# Reshaping an antibody against a bacterial glyoxalase

The starting design is an antibody Fv, a paired VH and VL, modelled against a bacterial glyoxalase.

Target sequence: MTEKKRPSKSHVAFEAKNKKQVDAWYKAALKAGAKDNGGPGYRTEYWPGYYAAFVYDPDGHNIEVVWWDYSKVAKKRK

Starting design: VH: EVKLEESGGGLVQPGGSLKLSCAASGFTYSNAFMSWVRQTPDKRLELVAATNDELGAEYYPDSVKGRFTISRDRAKNTLYLQMSSLKSEDTAMYYCTRRLVVKGGLIEYWGQGTLVTVSA VL: DIVMTQSQKFMSTSVGDRVTVTCKASQNVDNSVAWYQQKPGQSPKGLIYSATNRASGVPDRFIGSGSGTDFTLTISNVQSGDLAEYFCQQYDYFPLTFGAGTKLELK

Modelled complex:
Amino acid sequence: MTEKKRPSKSHVAFEAKNKKQVDAWYKAALKAGAKDNGGPGYRTEYWPGYYAAFVYDPDGHNIEVVWWDYSKVAKKRK
Amino acid sequence: EVKLEESGGGLVQPGGSLKLSCAASGFTYSNAFMSWVRQTPDKRLELVAATNDELGAEYYPDSVKGRFTISRDRAKNTLYLQMSSLKSEDTAMYYCTRRLVVKGGLIEYWGQGTLVTVSA
Amino acid sequence: DIVMTQSQKFMSTSVGDRVTVTCKASQNVDNSVAWYQQKPGQSPKGLIYSATNRASGVPDRFIGSGSGTDFTLTISNVQSGDLAEYFCQQYDYFPLTFGAGTKLELK
């Protein structure tokens, strides 16, 4: 059986140092021709403080940059 | 169909330990976000542990941090809550919960709960 | 921790009425708010996510609204099966926090 379907795309995630780095990466990726897959923003459905942006690279891979906003997580006591 | 069934609750003395189990079935995806939520006798709901295995993240509120540990056995598709140094204020119905990412942050699946009573 | 305040512990209503349950967050939680229904002897059931979106199978007479700090759940044409306790919950911050609940009762 031969199927012609969209191949399963990998998801690669990179950690950013801050919110500004996520925003800048997304802007630069779109300018370079990446396809939008979700602009910078909190993804609270994943985890509080998960700030991320997503694009598809030219091969259709889902590429993500995430910043962990620890101010959204209660302070550690001790 | 997703089913969550808790067990392991019971009567325990202060300072004691219990391990709660949550047998899970019917998942289409592995367990991205699971948690334990308790309901105290006054009906208040409180998160006591959360995990997201895909992110490698766990969370415990200060009220239980250092005393409660969430864990999983993927082979048995079972979520655990190890409780130690139990206090009377830990008396509650303990719910195993799961949320699907596609439903925002909604806790879509709740077990029927297992009762923990901490009393001298 | 974010305090979710449901100022009414009880609300009296009649079948066919329209009621509004309110919930105020102690700080901005954007639209990361859910609502749950709980009947006696049952586990909570999800109604609303992202402040305004109905969960699957929830009748369209359940209407969530608000953003930031002020949120409401409106139930139009109240049915006898809607007589339950309702909880709001924010998921913008850890710990996830719930309101203390509002119990909807018959007049």
């Amino acid at each position: 059986m031969t199927e012609k379907k969209r191949p399963s795309k990998s998801h690669v995630a990179f950690e950013a140092k801050n919110k500004k780095q996520v925003d800048a990466w997304y802007k630069a990726a779109l300018k370079a021709g990446a396809k939008d897959n979700g602009g910078p923003g909190y993804r609270t459905e994943y985890w509080p403080g998960y700030y991320a942006a997503f694009v598809y690279d030219p091969d259709g891979h889902n590429i993500e940059v995430v910043w962990w906003d620890y101010s959204k997580v209660a302070k550690k006591r001790k | 169909e997703v089913k969550l069934e808790e067990s392991g609750g019971g009567l325990v003395q202060p300072g004691g330990s219990l391990k709660l189990s949550c047998a899970a079935s019917g998942f289409t995806y592995s367990n991205a976000f699971m948690s334990w939520v308790r309901q105290t006798p006054d009906k208040r709901l409180e998160l006591v542990a959360a995990t997201n295995d895909e992110l490698g993240a766990e969370y415990y509120p200060d009220s239980v941090k250092g005393r409660f540990t969430i864990s999983r056995d993927r082979a048995k598709n079972t979520l655990y809550l190890q409780m130690s140094s139990l206090k009377s204020e830990d008396t509650a119905m303990y719910y195993c919960t799961r949320r699907l990412v596609v439903k925002g942050g909604l806790i879509e699946y709740w077990g029927q709960g297992t009762l923990v009573t901490v009393s001298a | 921790d974010i305090v979710m305040t449901q100022s009414q512990k009880f609300m009296s209503t009649s079948v066919g009425d329209r009621v509004t349950v309110t919930c105020k967050a102690s700080q901005n939680v954007d639209n990361s708010v859910a609502w749950y229904q709980q009947k006696p002897g049952q586990s909570p059931k999800g109604l609303i996510y992202s402040a305004t979106n109905r969960a699957s199978g929830v009748p369209d007479r359940f209407i969530g609204s608000g953003s930031g700090t002020d949120f409401t759940l409106t139930i139009s044409n109240v049915q006898s099966g809607d007589l339950a306790e309702y909880f709001c919950q924010q998921y913008d911050y850890f710990p996830l926090t719930f309101g203390a609940g509002t119990k909807l009762e018959l007049k």

Numbering runs sequentially along each chain. Antibody residues always carry VH or VL here, and all others belong to the target.

The Fv sits mainly on the target loop from T44 to P48. VH F33, VH A50, VH N52, VH L55, VH A57, VH Y59 and VL F94 gather around W47, while VH R99 hydrogen-bonds to the backbone of T44 and E45. CDR-L3 reaches a second stretch, K72 to A74, and the VH framework brushes K76 and R77.

All structures and binding effects here are computed, not measured. Each design is built on and compared with the parent, the best design so far.

## 1. What do VH A57P and VH Y59F do?

Both original CDR-H2 residues rest on W47, and VH Y59 also touches V73. The pair is predicted to bind worse, and the model finds no reliable pose. Proline restricts the backbone and phenylalanine lacks tyrosine's hydroxyl, so either could be responsible.

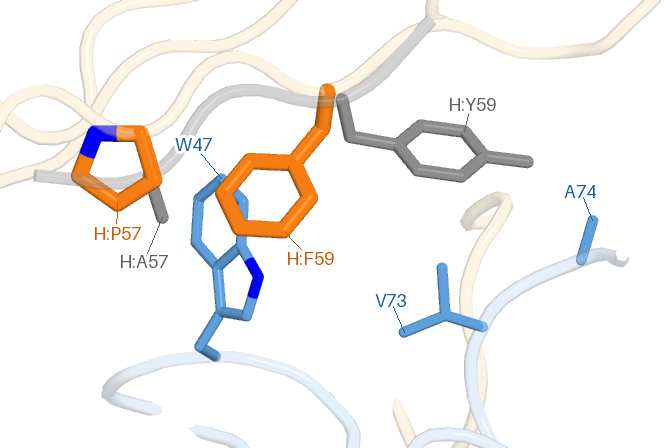
VH A57P and VH Y59F overlaid on the parent's pose near W47, V73 and A74, with old side chains gray, new ones orange and target residues blue. Each close-up shows one of several predicted models, with close polar atoms joined by dashes; only those that persist from model to model count as bonds in the text.

## 2. How does VL F94L fare?

VL F94 lies against W47, P48 and V73, and its backbone hydrogen-bonds to those of K72 and A74. The substitution ranks lower, with no trustworthy pose. In this parent, the smaller leucine may not fill the space as well as the ring does.

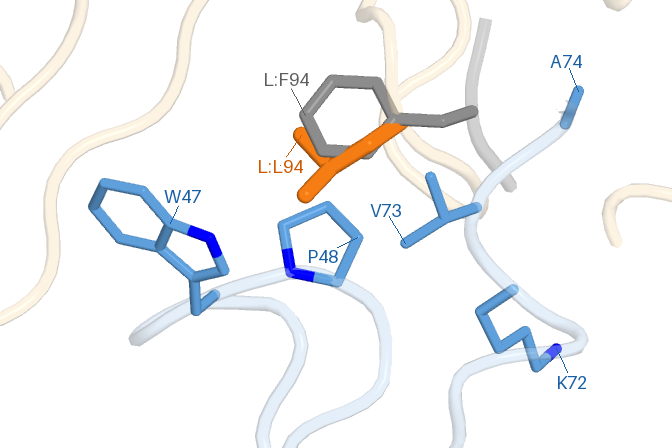
VL F94L beside W47, P48, K72, V73 and A74.

## 3. What happens with VH N52Y?

VH N52 touches W47 and hydrogen-bonds to the backbone of Y46. With tyrosine there, the Fv is less likely to bind, by the model, and its placement is uncertain. A long aromatic side chain probably cannot reproduce the small amide's close approach to the backbone.

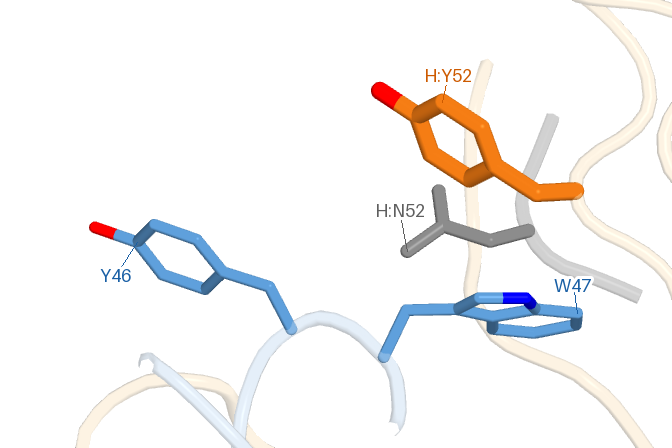
VH N52Y superimposed on the parent's pose, with Y46 and W47.

## 4. Where does VL D92P lead?

VL D92 forms a salt bridge with K72. The predicted effect is negative, and no convincing complex emerges. Proline removes the charge and constrains CDR-L3, both plausible costs.

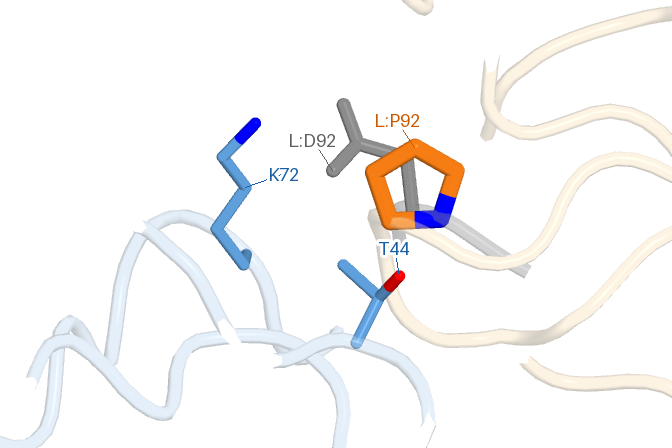
VL D92P placed on the parent's pose near T44 and K72.

## 5. How do VH A57F, VH Y59K, VL Y91I and VL Y93W combine?

The original VH residues contact W47, with VH Y59 also reaching V73, while VL Y91 meets T44 and VL Y93 meets K72. This design ranks lower and has no dependable pose. With both chains altered, no single substitution can be blamed.

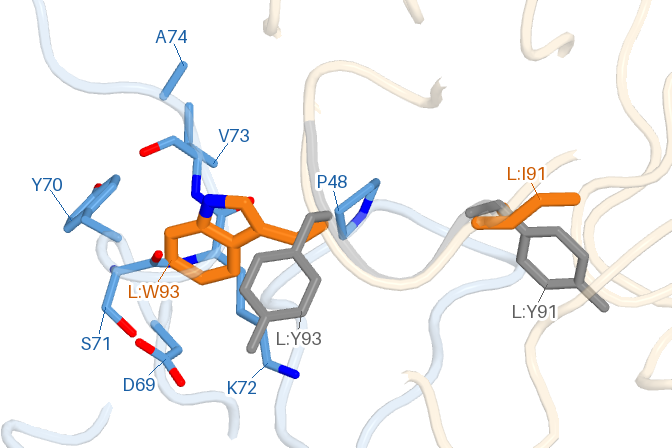
VL Y93W and VL Y91I on the parent's pose, with P48 and the stretch from D69 to A74.

## 6. Does VH F33L make a difference?

VH F33, in CDR-H1, leans on W47. Predicted binding is about the same, so the parent stays. The leucine only grazes E45 and Y46, while VH V101 gains contact with E45 and VH L55 loses Y46. The ring seems dispensable, perhaps because so many other residues surround W47.

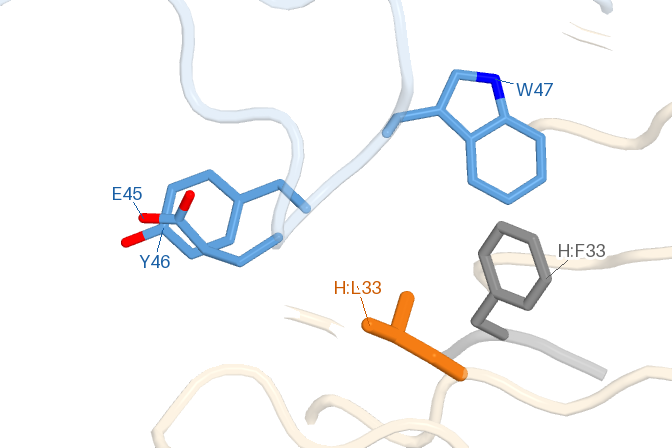
VH F33L next to E45, Y46 and W47.

## 7. What comes of VH E58R, VH R99Q, VH G104L and VL L96I?

VH R99 bonds to the backbone of T44 and E45. The others are marginal: VH E58 skims W47, VH G104 skims E45 and VL L96 skims P48. Together the substitutions are predicted to bind worse, without a credible pose. Losing arginine's reach and charge beside acidic E45 is one possible cause, but it is not isolated.

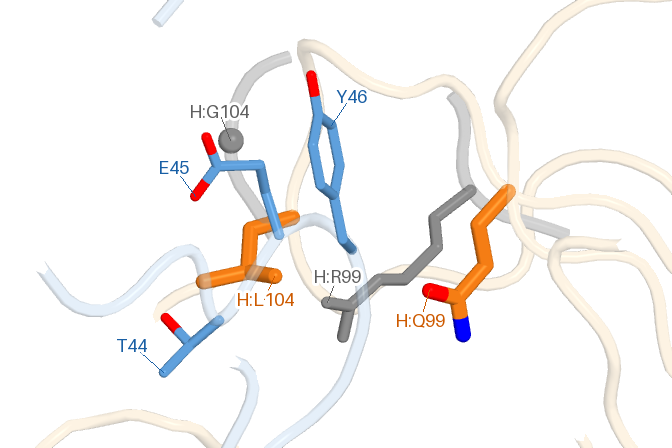
VH G104L and VH R99Q near T44, E45 and Y46.

## 8. What about VH L55A, VH V101A, VL Y91L and VL D92N?

VH L55 nestles among Y46, W47, Y50 and W68, and VH V101 touches Y46. VL Y91 rests on T44, and VL D92 pairs with K72. By the model, this Fv is less likely to bind, and it cannot be placed reliably. Trimming hydrophobic side chains while neutralizing a salt bridge may remove too much at once.

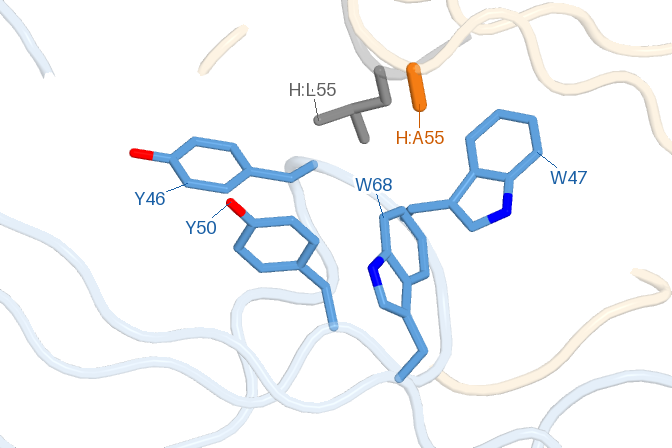
VH L55A overlaid on the parent's pose among Y46, W47, Y50 and W68.

## 9. Does VL Y93D change the picture?

VL Y93 lies against K72. The design ranks lower, and its pose is unresolved. Although aspartate complements lysine's charge, the result suggests that the tyrosine's broad surface is worth more here than a second acid beside VL D92.

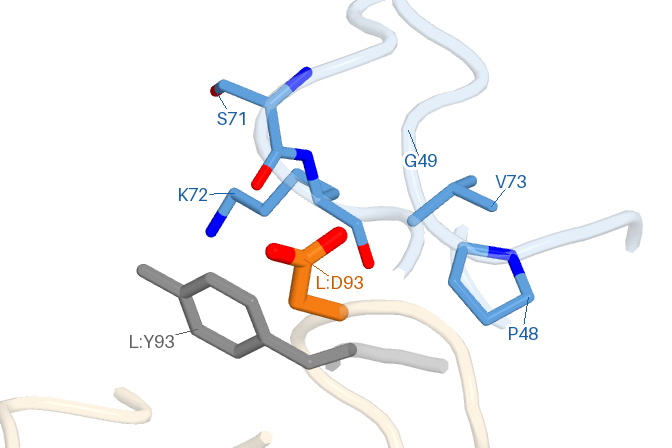
VL Y93D set on the parent's pose near P48, G49, S71, K72 and V73.

## 10. How do VH F33M, VH L55E, VH E58D and VH Y59R play out?

All the original residues meet W47, VH E58 only faintly. VH L55 also contacts Y46, Y50 and W68, and VH Y59 contacts V73. The predicted effect is negative, with no well-defined pose. Burying glutamate among aromatic rings could be costly, though the other substitutions may contribute.

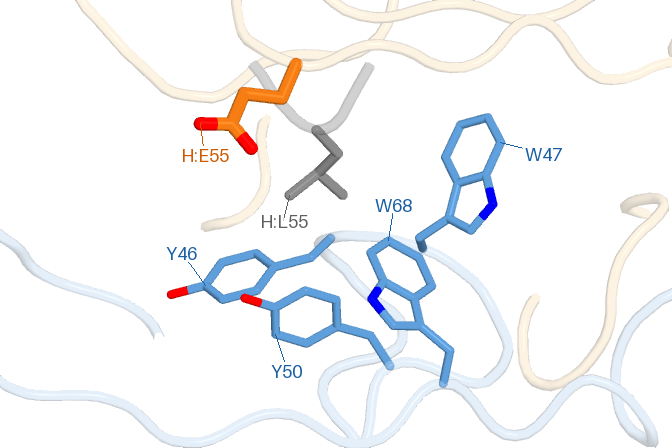
VH L55E superimposed on the parent's pose, with Y46, W47, Y50 and W68.

## 11. What does VH A57R do?

VH A57 touches only W47. This design is predicted to bind better and becomes the parent. The arginine keeps W47, extends to W68 and hydrogen-bonds to Y70. Its long chain and flat, charged tip suit aromatic neighbors, and that mix of packing and hydrogen bonding probably explains the gain.

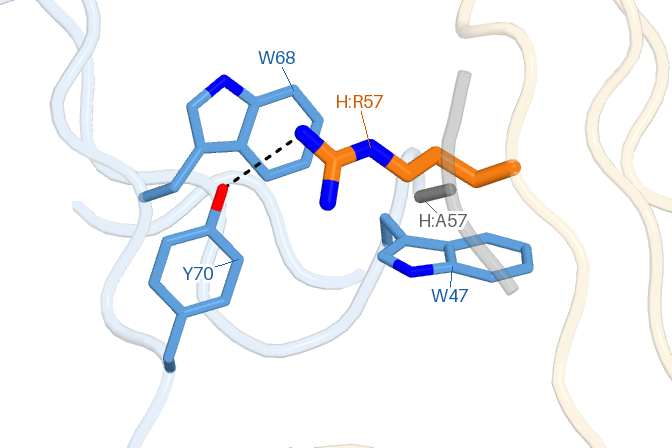
VH A57R with W47, W68 and Y70.

## 12. How does VH G105R fare?

VH G105, in CDR-H3, makes only glancing contact with E45. The substitution ranks higher and is carried forward.

The arginine itself holds no lasting contact with the target, but the pose shifts. VH V101 and VH L106 now press on E45, while VH L55 loses Y46 and W47, and VH R99 loses its bond to T44. The benefit looks indirect, perhaps through a change in loop shape.

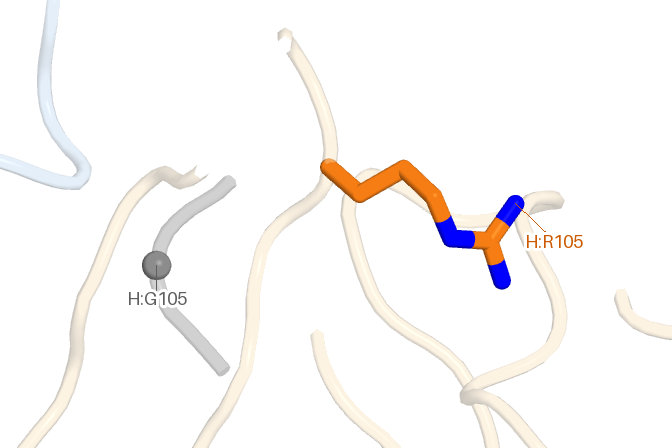
VH G105R, with the old binder laid onto the new pose and no target residue close enough to draw.

## 13. What follows from VH E58I and VH Y59W?

In this parent, VH E58 grazes W47 and VH Y59 rests against it. The new Fv is more likely to bind, by the model, and both substitutions are kept. Those contacts persist, while VH N31 gains Y46 and VH L55 regains it. A larger ring and one less charge may seat CDR-H2 more snugly, but their contributions cannot be separated.

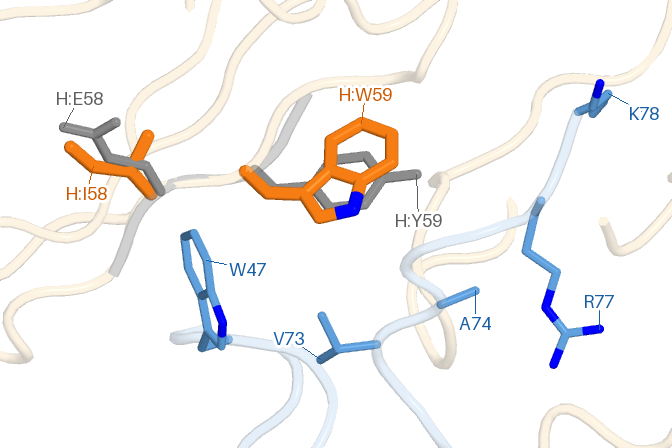
VH Y59W and VH E58I near W47, V73, A74, R77 and K78.

## 14. How do VH F33L, VH I107V, VL T52S and VL F94L combine?

VH F33 touches W47. VL F94 contacts W47, P48 and V73, with its backbone now bonded only to K72. VH I107 and VL T52 have no regular target contact. The predicted effect is positive, making this the parent.

Both leucines retain the packing, and VL L94 restores the backbone bond to A74. On the starting design, VL F94L alone ranks lower and VH F33L is neutral, so the surroundings appear to matter. No one substitution can take the credit.

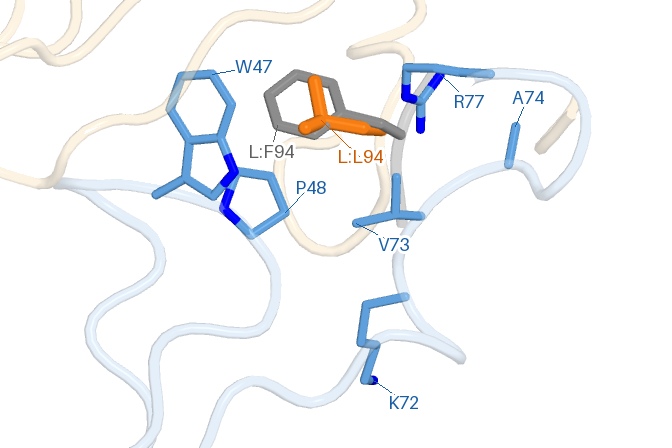
VL F94L among W47, P48, K72, V73, A74 and R77.

## 15. What happens with VH L106N and VL Y91H?

VH L106 sits against E45, and VL Y91 against T44. The design ranks far lower. The pose moves, and although the histidine hydrogen-bonds to T44, the asparagine hardly reaches E45. The new bond apparently does not compensate for lost packing.

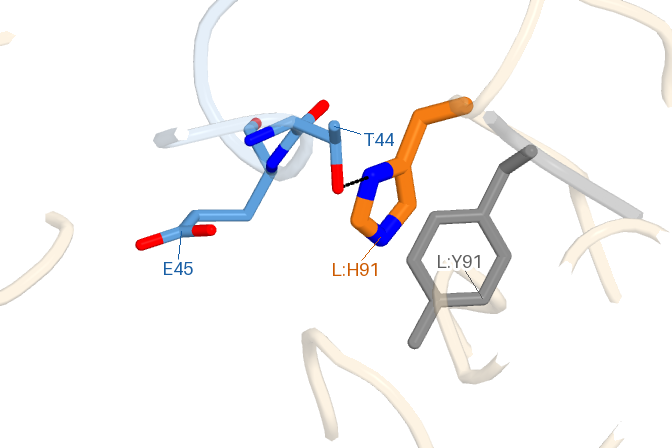
VL Y91H beside T44 and E45.

## 16. Where do VH T51K, VH R99Y, VL Y91S and VL Y93H lead?

VH T51 skims W47, VH R99 now lies against E45, VL Y91 touches T44 and VL Y93 touches K72. This combination is predicted to bind much worse.

Each position keeps its neighbor, with VL S91 hydrogen-bonding to T44, and VH L33 adds a backbone bond to E45. However, VH V101 loses E45 and Y46, and VL S32 loses its hydrogen bond to T44. A looser hold on this loop may explain the drop.

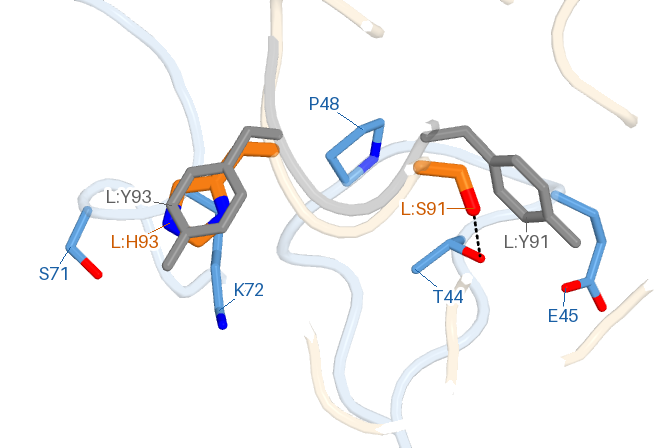
VL Y93H and VL Y91S with T44, E45, P48, S71 and K72.

## 17. What about VH N31G, VL Y91W, VL L94F and VL L96M?

VH N31 contacts Y46, VL Y91 contacts T44 and VL L96 brushes P48. VL L94 spans W47, P48 and V73, bonding to the K72 and A74 backbone. The predicted effect is strongly negative.

The tryptophan keeps T44 and the methionine settles on P48, but the glycine nearly loses Y46, and VL F94 keeps its packing without the A74 bond. Those losses may contribute, though the contacts hardly explain so large a fall.

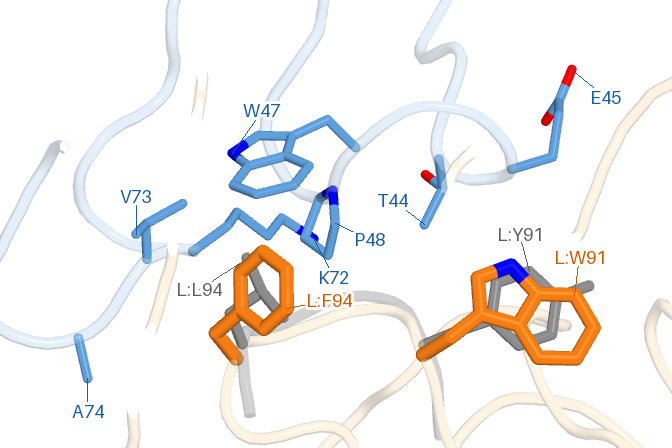
VL L94F and VL Y91W near T44, E45, W47, P48, K72, V73 and A74.

## 18. Does VH Y29L make a difference?

VH Y29, in CDR-H1, has no consistent target contact. The design ranks about level with the parent, which is retained. The leucine also stays off the target, which likely explains the indifference.

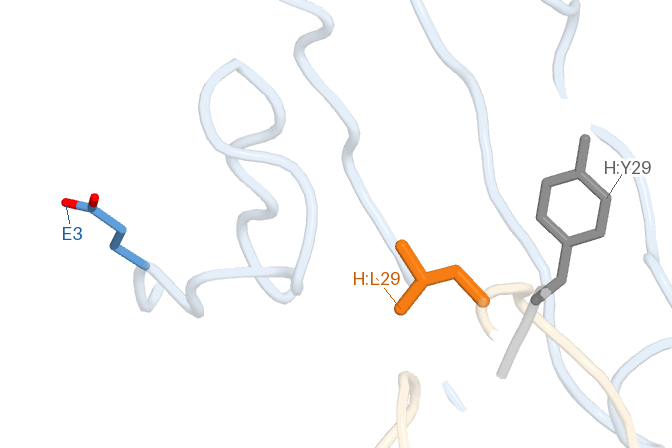
VH Y29L with target residue E3.

## What this target wants

Design 14 is the best overall, ranking far above the start with a confidently predicted interface. It carries F33L, A57R, E58I, Y59W, G105R and I107V in VH, and T52S and F94L in VL.

Final design: VH: EVKLEESGGGLVQPGGSLKLSCAASGFTYSNALMSWVRQTPDKRLELVAATNDELGRIWYPDSVKGRFTISRDRAKNTLYLQMSSLKSEDTAMYYCTRRLVVKGRLVEYWGQGTLVTVSA VL: DIVMTQSQKFMSTSVGDRVTVTCKASQNVDNSVAWYQQKPGQSPKGLIYSASNRASGVPDRFIGSGSGTDFTLTISNVQSGDLAEYFCQQYDYLPLTFGAGTKLELK

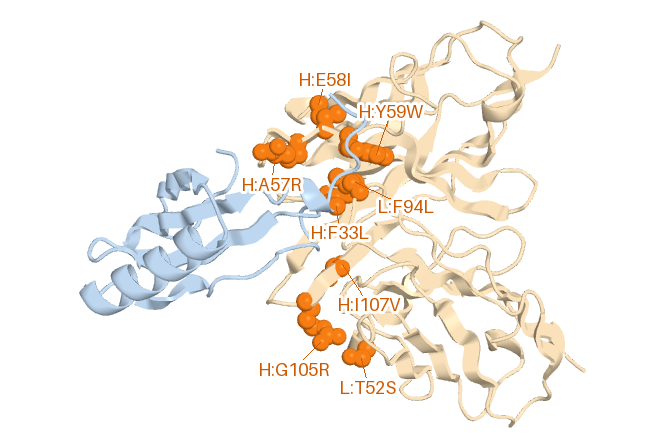
The final complex, with the target pale blue, the binder pale orange and side chains that differ from the start as orange spheres.

The predictions favor a largely hydrophobic cradle for W47, built from VH L33, VH A50, VH W59 and VL L94. Beside it, they favor the small amide of VH N52 at the Y46 backbone, and hydrophobic VH L55 among Y46, Y50 and W68. The clearest direct gain is VH R57, long enough to reach W68 and bond to Y70.

Along T44 to Y46, the preferred arrangement has VH R99, VH V101 and VH L106 against E45, VH N31 on Y46, and VL S32 and VL Y91 on T44. Arginine at VH 105 seems to help indirectly. K72 is best served by acidic VL D92 and aromatic VL Y93, while the backbone of VL L94 holds K72 and A74.

The predictions argue against tyrosine at VH 52, proline at VL 92 and aspartate at VL 93. Every design that replaces VL Y91, VH L55 or VH R99 also ranks lower, though always alongside other substitutions. Above all, they caution against trading established packing for a new hydrogen bond, and against assuming that a substitution behaves alike in every parent.